Side-chain swaps in a minibinder against a DUF6673 protein

The target is a DUF6673 domain-containing protein from Lachnospiraceae.

Target sequence: MSQYVLHGIDDVEVEVEIDMADYDFQVKYEKAFEQMQEEEKALQKTGKNSEITKGYCEMFNHLLDNILGEGVSEKLFGGKYNTLTTDRVYGEFLEICSTQVKSNNAERTKIVSKYRPNRAQRRAKK

Starting binder: SREEAYSRVKEALEIMRRNPKDSEEYKSALRQLRDVLREAGSLPLLAYSFFTYPTDDVADVVMENL

In silico complex, binder last:
């Protein structure tokens, strides 16, 4: 299953595709995290709270858009910058990805057990 | 510091990636990862940890801190 729902501001629902086993998805998140690391280094750490908040939220908006598709962060946040809302949505995204990795690995184990070498497969038929 | 936390996570993940799961090196690095994330884990650091090495063990440690 690769279709999921993220819940944005005011419980807006945004359908996204997440596939931790997919090559193209992996390239997207690898590139997105390289970009985020650069943005974090340049992140404003002094100045007005509003400027620091905006920079923090924009960094994650770029990450979400780069991984999940252009416009996703705009749908989720409606152009608003709120660190609590950003953290909640990001936590939801991370939980989905983490759960999917575990589910995928459990599925691989089941598949391998079914299609082990012919003698193991024949043994299970008996 | 924040930079120090990222460095410690990166180091732990590299050790885990290069060593078998049943090795003492792997187990020690996993404990280091858990300690760093418990003490200094922010959502950015949790996500970095997971997406750098998205395995069952890293997913478990990250989810412990969500």
């Amino acid at each position: 299953m690769s279709q999921y729902v993220l819940h944005g501001i005011d419980d807006v629902e945004v359908e996204v595709e997440i596939d931790m086993a997919d090559y193209d998805f992996q390239v997207k998140y690898e590139k997105a995290f390289e970009q985020m690391q650069e943005e974090e280094k340049a992140l404003q750490k002094t100045g007005k709270n509003s400027e620091i908040t905006k920079g923090y939220c924009e960094m994650f908006n770029h990450l979400l858009d780069n991984i999940l598709g252009e416009g996703v962060s705009e749908k989720l946040f409606g152009g608003k910058y709120n660190t609590l809302t950003t953290d909640r949505v990001y936590g939801e995204f991370l939980e989905i990805c983490s759960t999917q990795v575990k589910s995928n690995n459990a599925e691989r184990t089941k598949i391998v057990s079914k299609y082990r070498p012919n003698r193991a497969q024949r043994r299970a038929k008996k | 510091s924040r930079e120090e936390a990222y460095s410690r996570v990166k180091e732990a993940l590299e050790i885990m990636r290069r060593n078998p799961k049943d090795s003492e090196e792997y187990k020690s690095a996993l404990r280091q990862l858990r300690d760093v994330l418990r003490e200094a884990g922010s959502l950015p650091l949790l996500a970095y940890s997971f997406f750098t090495y998205p395995t069952d063990d890293v997913a478990d440690v990250v989810m412990e801190n969500l």

All structures and effects described here come from computation, and none has been measured by experiment.

Problem: What happens when the binder's third helix takes the swaps P44A and F50L?

Solution: The modelled interface improves, and this variant becomes the parent. Ala44 keeps proline's contact with target Phe60 and adds Met36. Leu50 still rests on target Cys97 and Ser98 but gives up Met20, Leu94 and Val101. Alanine may suit both the helix and its nonpolar surroundings, though either swap could be responsible.

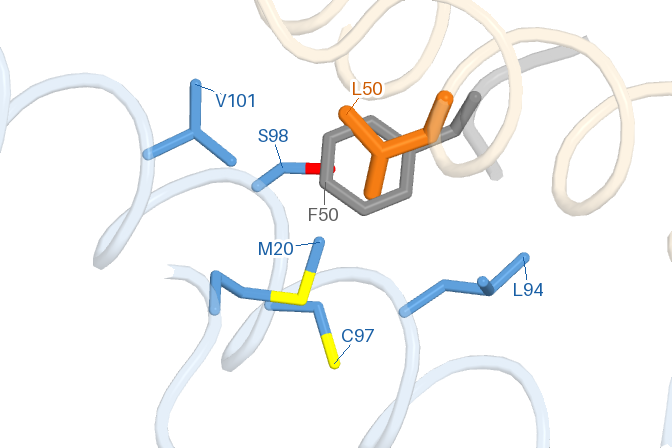
F50L, with the old side chain gray, the new one orange, and target Met20, Leu94, Cys97, Ser98 and Val101 blue. Here and below, any dashes link polar atoms that lie close in one sampled model; only those that persist from model to model count as bonds in the text.

Problem: How does the parent respond to L46F, A47L and L50M in helix 3, with V62E in helix 4?

Solution: The modelled interface deteriorates sharply, so the parent stays. Phe46 settles against target Leu94, Leu47 trades target Tyr90 for Phe93, and Met50 reaches target Met20 and Val101 while leaving Cys97. Binder Ala59 and Asp60 lose packing against target Val101 and Lys102, respectively. Added bulk on helix 3 may be unseating helix 4.

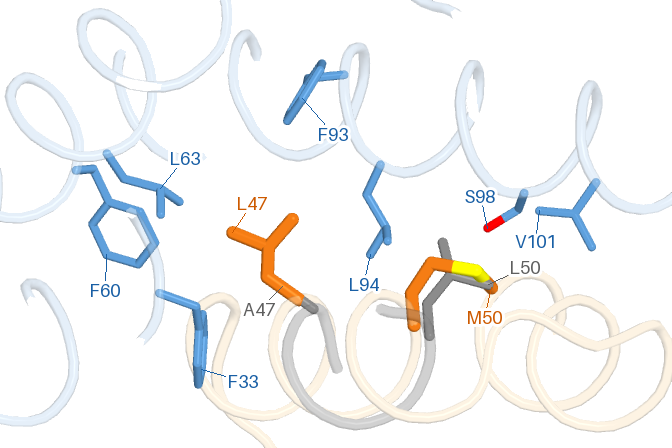
A47L and L50M near target Phe33, Phe93, Leu94 and Val101.

Problem: What follows from A44F in helix 3, T55H in the next loop, and V62T and L66T toward the binder's end?

Solution: The modelled interface deteriorates, and the variant is dropped. Phe44 extends beyond alanine's partners to target Tyr56, Met59, Leu63 and Tyr90, while Thr66 loses leucine's contact with target Glu95. The ring may crowd its site, or the threonines may be too polar beside target Leu94.

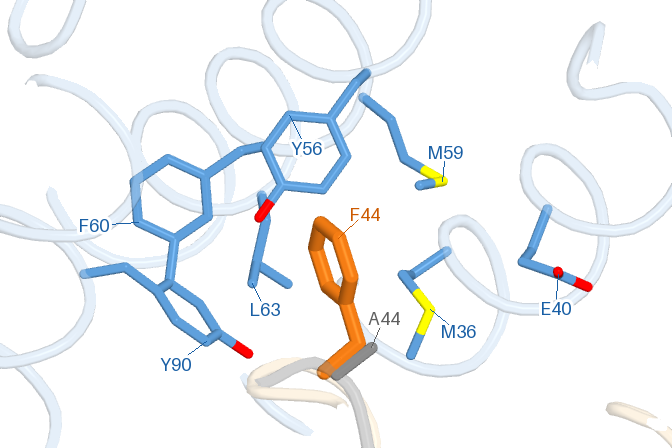
A44F among target Met36, Tyr56, Met59, Phe60 and Tyr90.

Problem: What do two polar swaps do, L46N in helix 3 and A59E in helix 4?

Solution: The modelled interface deteriorates greatly, and the parent is kept. The binder sits differently on the target. Asn46 hydrogen-bonds to target Tyr29, and Glu59 loses alanine's seat on target Ser98, Val101 and Lys102. A long, charged side chain may not fit there, but the rearrangement obscures the cause.

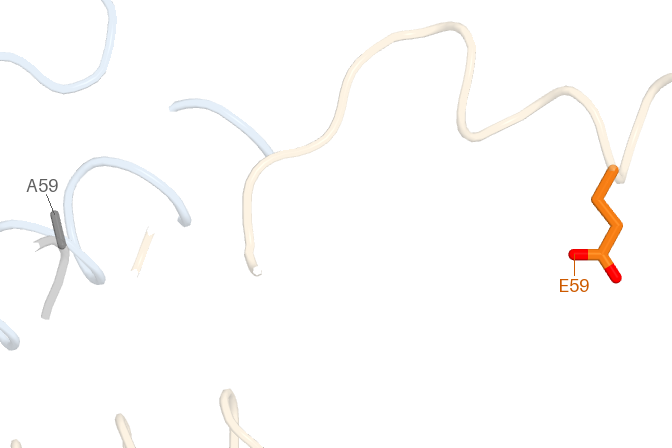
A59E, with the old binder laid onto the new pose and no target residue near enough to draw.

Problem: Suppose helix 3 receives A47G, S49A and F51M. What then?

Solution: The modelled interface improves, and all three swaps carry forward. Gly47 only grazes target Phe33, Tyr90 and Leu94, where alanine packed. Met51 keeps target Tyr29 and Phe33, adds Glu30, and leaves Met20, Phe93 and Cys97. Ala49 stays off the target. The backbone of binder Leu43 gains a hydrogen bond to target Tyr90, suggesting that less bulk lets the helix settle closer.

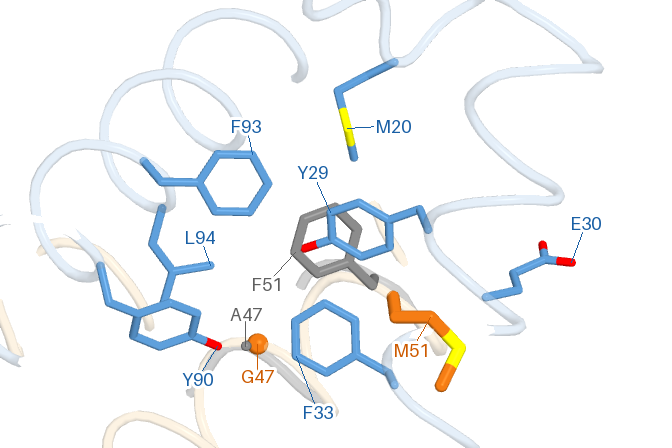
F51M and A47G beside target Tyr29, Glu30, Phe33 and Tyr90.

Problem: What is the effect of S7A in helix 1 with the loop swap T55S?

Solution: The modelled interface is essentially unchanged, and the parent stays. Binder position 7 has no lasting partner either way, and Ser55 brushes target Val101 and Asn105 just as threonine does.

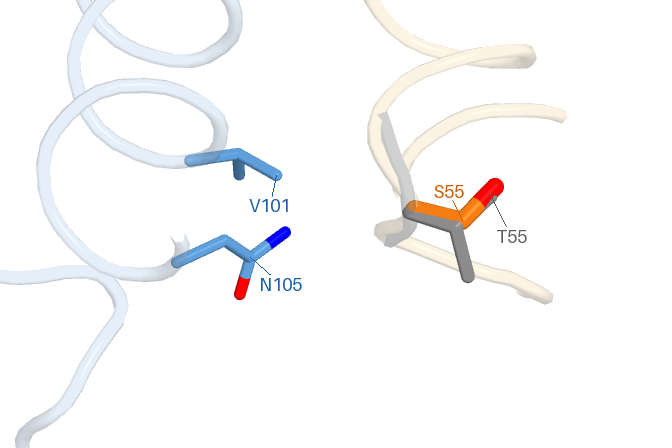
T55S near target Val101 and Asn105.

Problem: How does T55S fare alongside R2M and L13A in helix 1 and T52L in helix 3?

Solution: The modelled interface improves, giving a new parent. Met2 lies against target Glu40 without arginine's salt bridge, and binder Ser42 gains a hydrogen bond to that glutamate. Perhaps removing arginine frees the carboxylate for serine. Ala13 and Leu52 make no lasting contact with the target, though indirect contributions are possible.

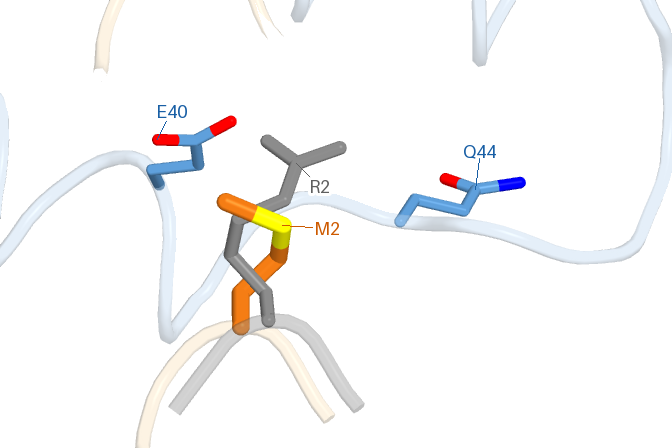
R2M beside target Glu40 and Gln44.

Problem: What comes of M2S, M51L and V62S, in helices 1, 3 and 4?

Solution: The modelled interface deteriorates markedly, and none is kept. Ser2 still meets target Glu40, Leu51 still meets target Tyr29 and Glu30, and binder position 62 remains peripheral. Binder Tyr48 shifts from target Gln37 to Phe33. These modest changes do not explain so large a loss.

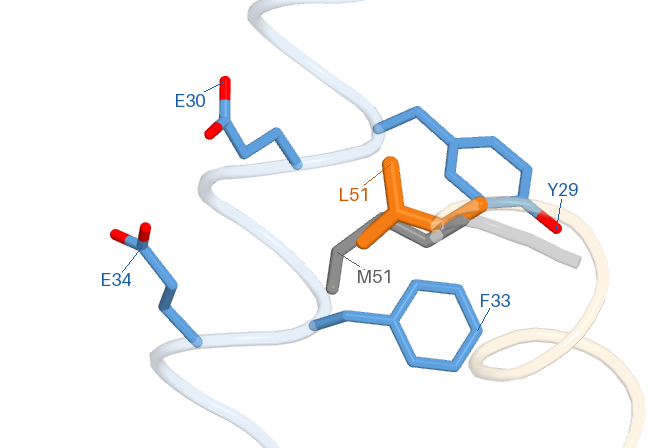
M51L with target Tyr29, Glu30, Phe33 and Glu34.

Problem: Where do R17K in helix 1, K21E in a loop, and V61A and M63K in helix 4 lead?

Solution: The modelled interface holds about level, so the parent remains. Lys63 keeps methionine's contact with target Ser98, adding a salt bridge to Glu95 and a hydrogen bond to Thr99. The other new residues stay clear of the target. Exposed polar pairs compete with water, which may be why no net gain appears.

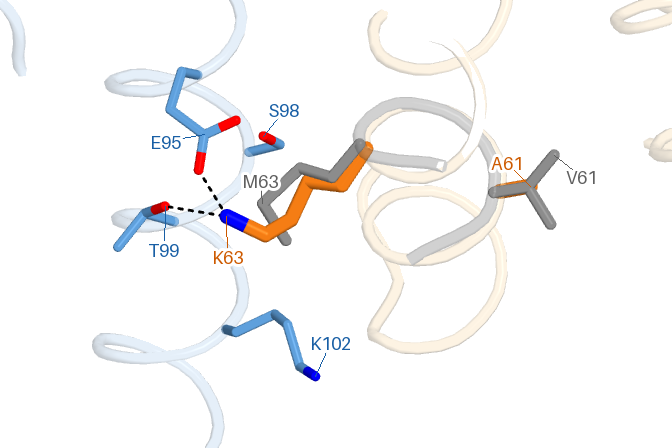
M63K and V61A with target Glu95, Ser98, Thr99 and Lys102.

Problem: What if A44I in helix 3 joins D56S and A59P in helix 4 and L66A at the tail?

Solution: The modelled interface deteriorates steeply, and the variant is discarded. Ile44 adds target Glu40 and Met59, but binder Ser42 loses its bond to Glu40. Ser56 lacks aspartate's hydrogen bond to target Asn105, and Ala66 lets go of target Leu94 and Glu95. Binder Pro59 may also strain its helix, so several causes are plausible.

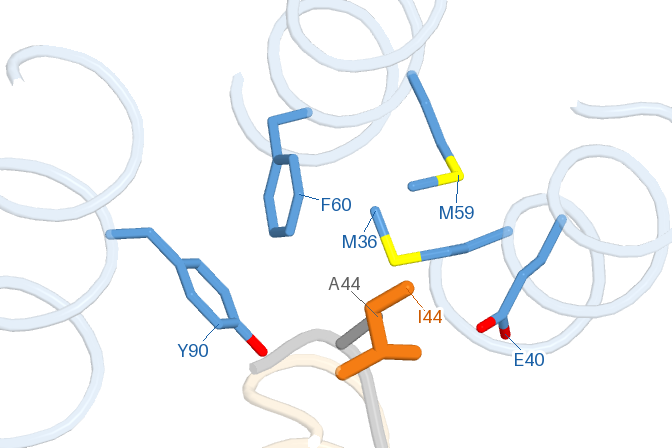
A44I among target Met36, Glu40, Met59 and Phe60.

Problem: How do Y48L in helix 3 and D60E in helix 4 play out?

Solution: The modelled interface deteriorates, leaving the parent in place. Leu48 contacts target Phe33 instead of Gln37. Glu60 preserves the salt bridge to target Lys102 but not aspartate's packing, and binder Ser42 loses its hydrogen bond. Tyrosine may be the better match for the target's polar glutamine, though its role is not isolated.

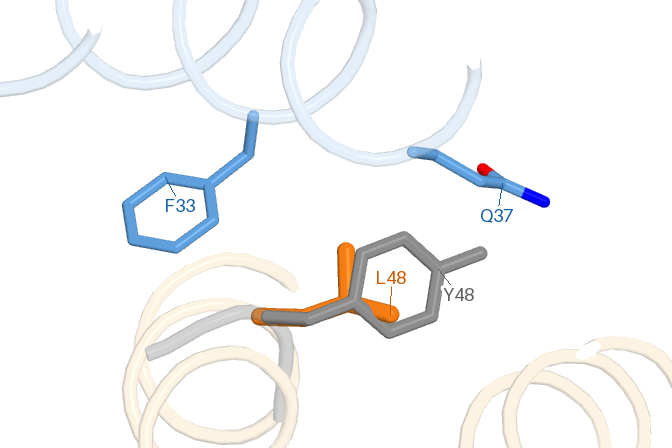
Y48L beside target Phe33 and Gln37.

Problem: What do A44V and G47V, a turn apart on helix 3, bring about?

Solution: With this pair the modelled interface deteriorates, and the parent stands. Val44 keeps alanine's partners. Val47 retains glycine's backbone hydrogen bond to target Tyr29 and presses against Tyr29, Phe33, Met36, Tyr90 and Leu94. Yet binder Ser42, Tyr48 and Leu50 lose their links to target Glu40, Gln37 and Ser98, respectively, as though the valines wedge the helix out of position.

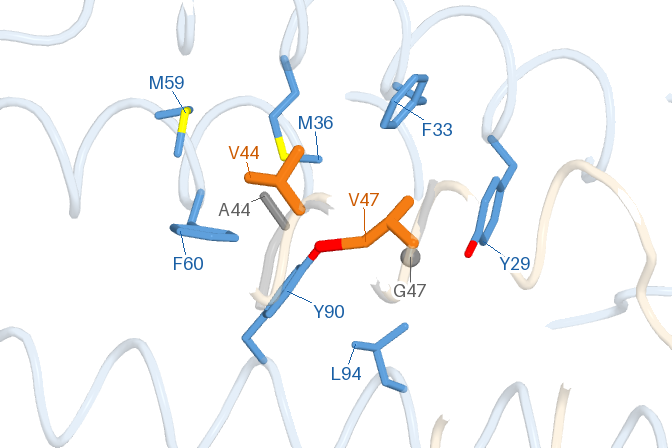
G47V and A44V amid target Tyr29, Phe33, Met36, Phe60 and Tyr90.

Problem: And when G47V is paired with D56S in helix 4?

Solution: The modelled interface deteriorates severely, and neither swap survives. Val47 again meets the target's aromatic residues, while binder Ser42 and Leu43 lose their hydrogen bonds. Ser56 forfeits the bond to target Asn105. The fall is larger than with A44V and G47V, hinting that binder Asp56 matters.

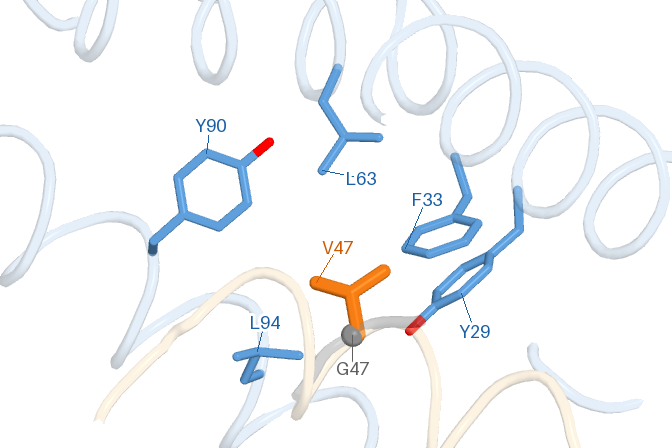
G47V with target Tyr29, Phe33, Leu63, Tyr90 and Leu94.

Problem: What results from M2S in helix 1 with A44V and G47F in helix 3?

Solution: The modelled interface deteriorates, so the parent is retained. Phe47 reaches deep into the target's nonpolar patch, as far as Leu63, Ile67 and Phe93, and Val44 adds target Phe33 and Glu40. Ser2 hardly reaches target Glu40, and binder Ser42 and Leu43 again lose their hydrogen bonds. Extra burial apparently fails to repay these losses.

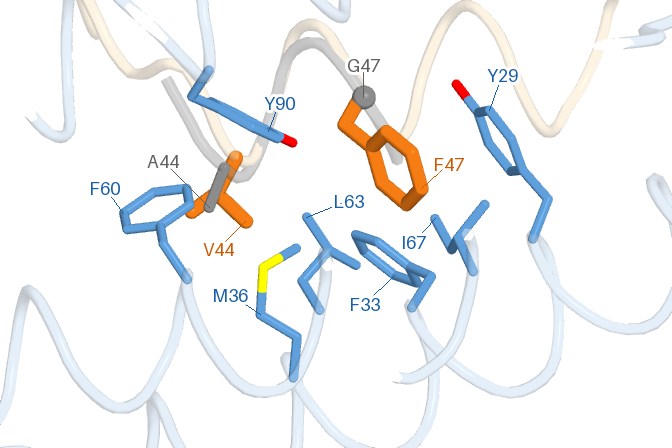
G47F and A44V among target Phe33, Met36, Leu63, Ile67 and Tyr90.

Problem: What about M2I and L66I at the binder's ends, with L50F in helix 3?

Solution: The modelled interface comes out much the same, and the parent stays. Ile2 adds target Lys41, Phe50 exchanges target Met20 for Val101, and Ile66 exchanges target Leu94 for Gly91. Binder Tyr48 gains a hydrogen bond to target Gln37 as binder Gly47 loses its bond to target Tyr29, so gains and losses may cancel.

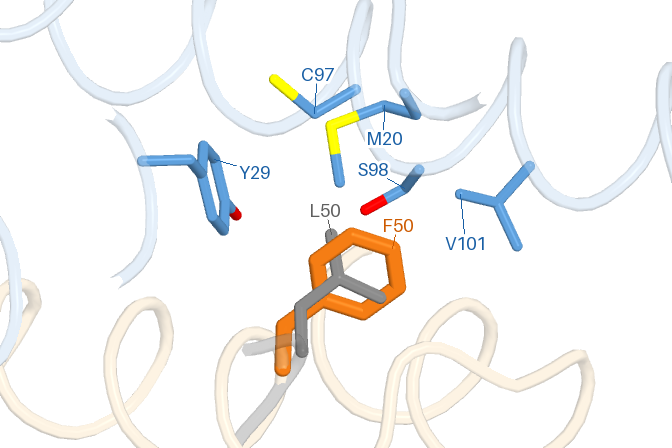
L50F near target Met20, Cys97, Ser98 and Val101.

Problem: How does the parent take Y6S in helix 1 with A44K and M51F in helix 3?

Solution: The modelled interface deteriorates by a wide margin, and the swaps are dropped. Ser6 loses tyrosine's packing against target Gln37 and Glu40 and its hydrogen bond to the latter. Lys44 forms a salt bridge with target Glu40 and bonds to Gln37, but leaves Phe60, and binder Ser42 loses its bond. Phe51 keeps methionine's partners. The missing tyrosine and a charge beside a nonpolar site are both plausible causes.

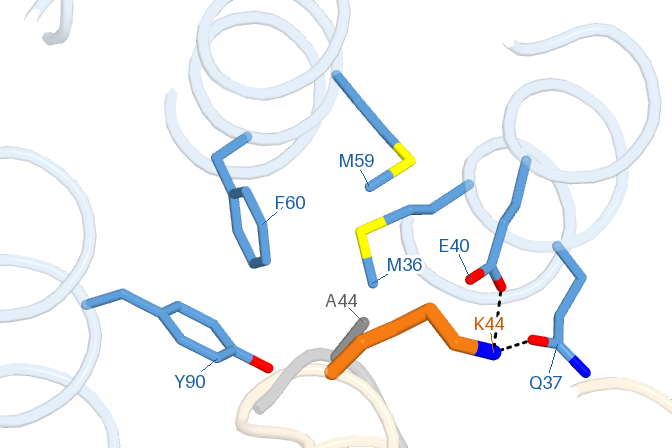
A44K with target Met36, Gln37, Glu40 and Phe60.

The best design carries R2M, L13A, P44A, A47G, S49A, F50L, F51M, T52L and T55S. Its modelled interface is confidently predicted and improves greatly on the start.

Final binder: SMEEAYSRVKEAAEIMRRNPKDSEEYKSALRQLRDVLREAGSLALLGYALMLYPSDDVADVVMENL

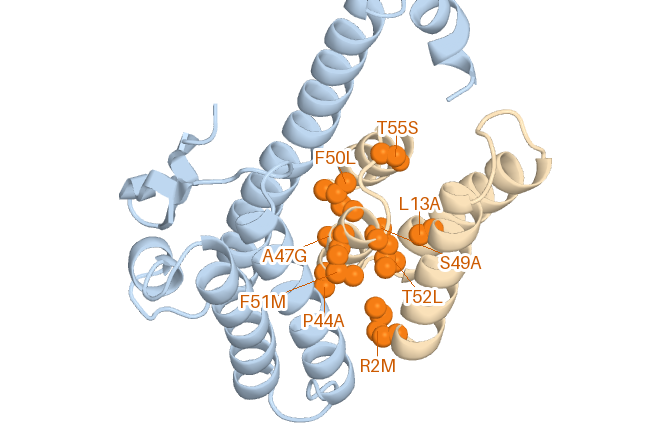
The final complex, with the target pale blue, the binder pale orange and side chains that differ from the start as orange spheres.

The predictions favor a third helix that keeps small residues, Ala44 and Gly47, facing the target's aromatic patch. Around them, binder Leu43, Leu50 and Met51 supply nonpolar packing, with phenylalanine apparently tolerated at 50, while the backbone hydrogen-bonds to target Tyr29 and Tyr90.

On one flank, they favor binder Met2 against target Glu40, the hydroxyl-bearing Tyr6 and Ser42 bonding to it, and binder Tyr48 against target Gln37. On the other, they favor the binder's acidic Asp56 and Asp60 opposite target Asn105 and Lys102, a compact Ala59 between them, and a sizeable nonpolar residue at binder position 66.

Because the swaps come in groups, each preference is an inference. The pattern argues against enlarging binder positions 44, 47 or 59, making 62 polar, or gaining side-chain contacts at the cost of the surrounding hydrogen bonds.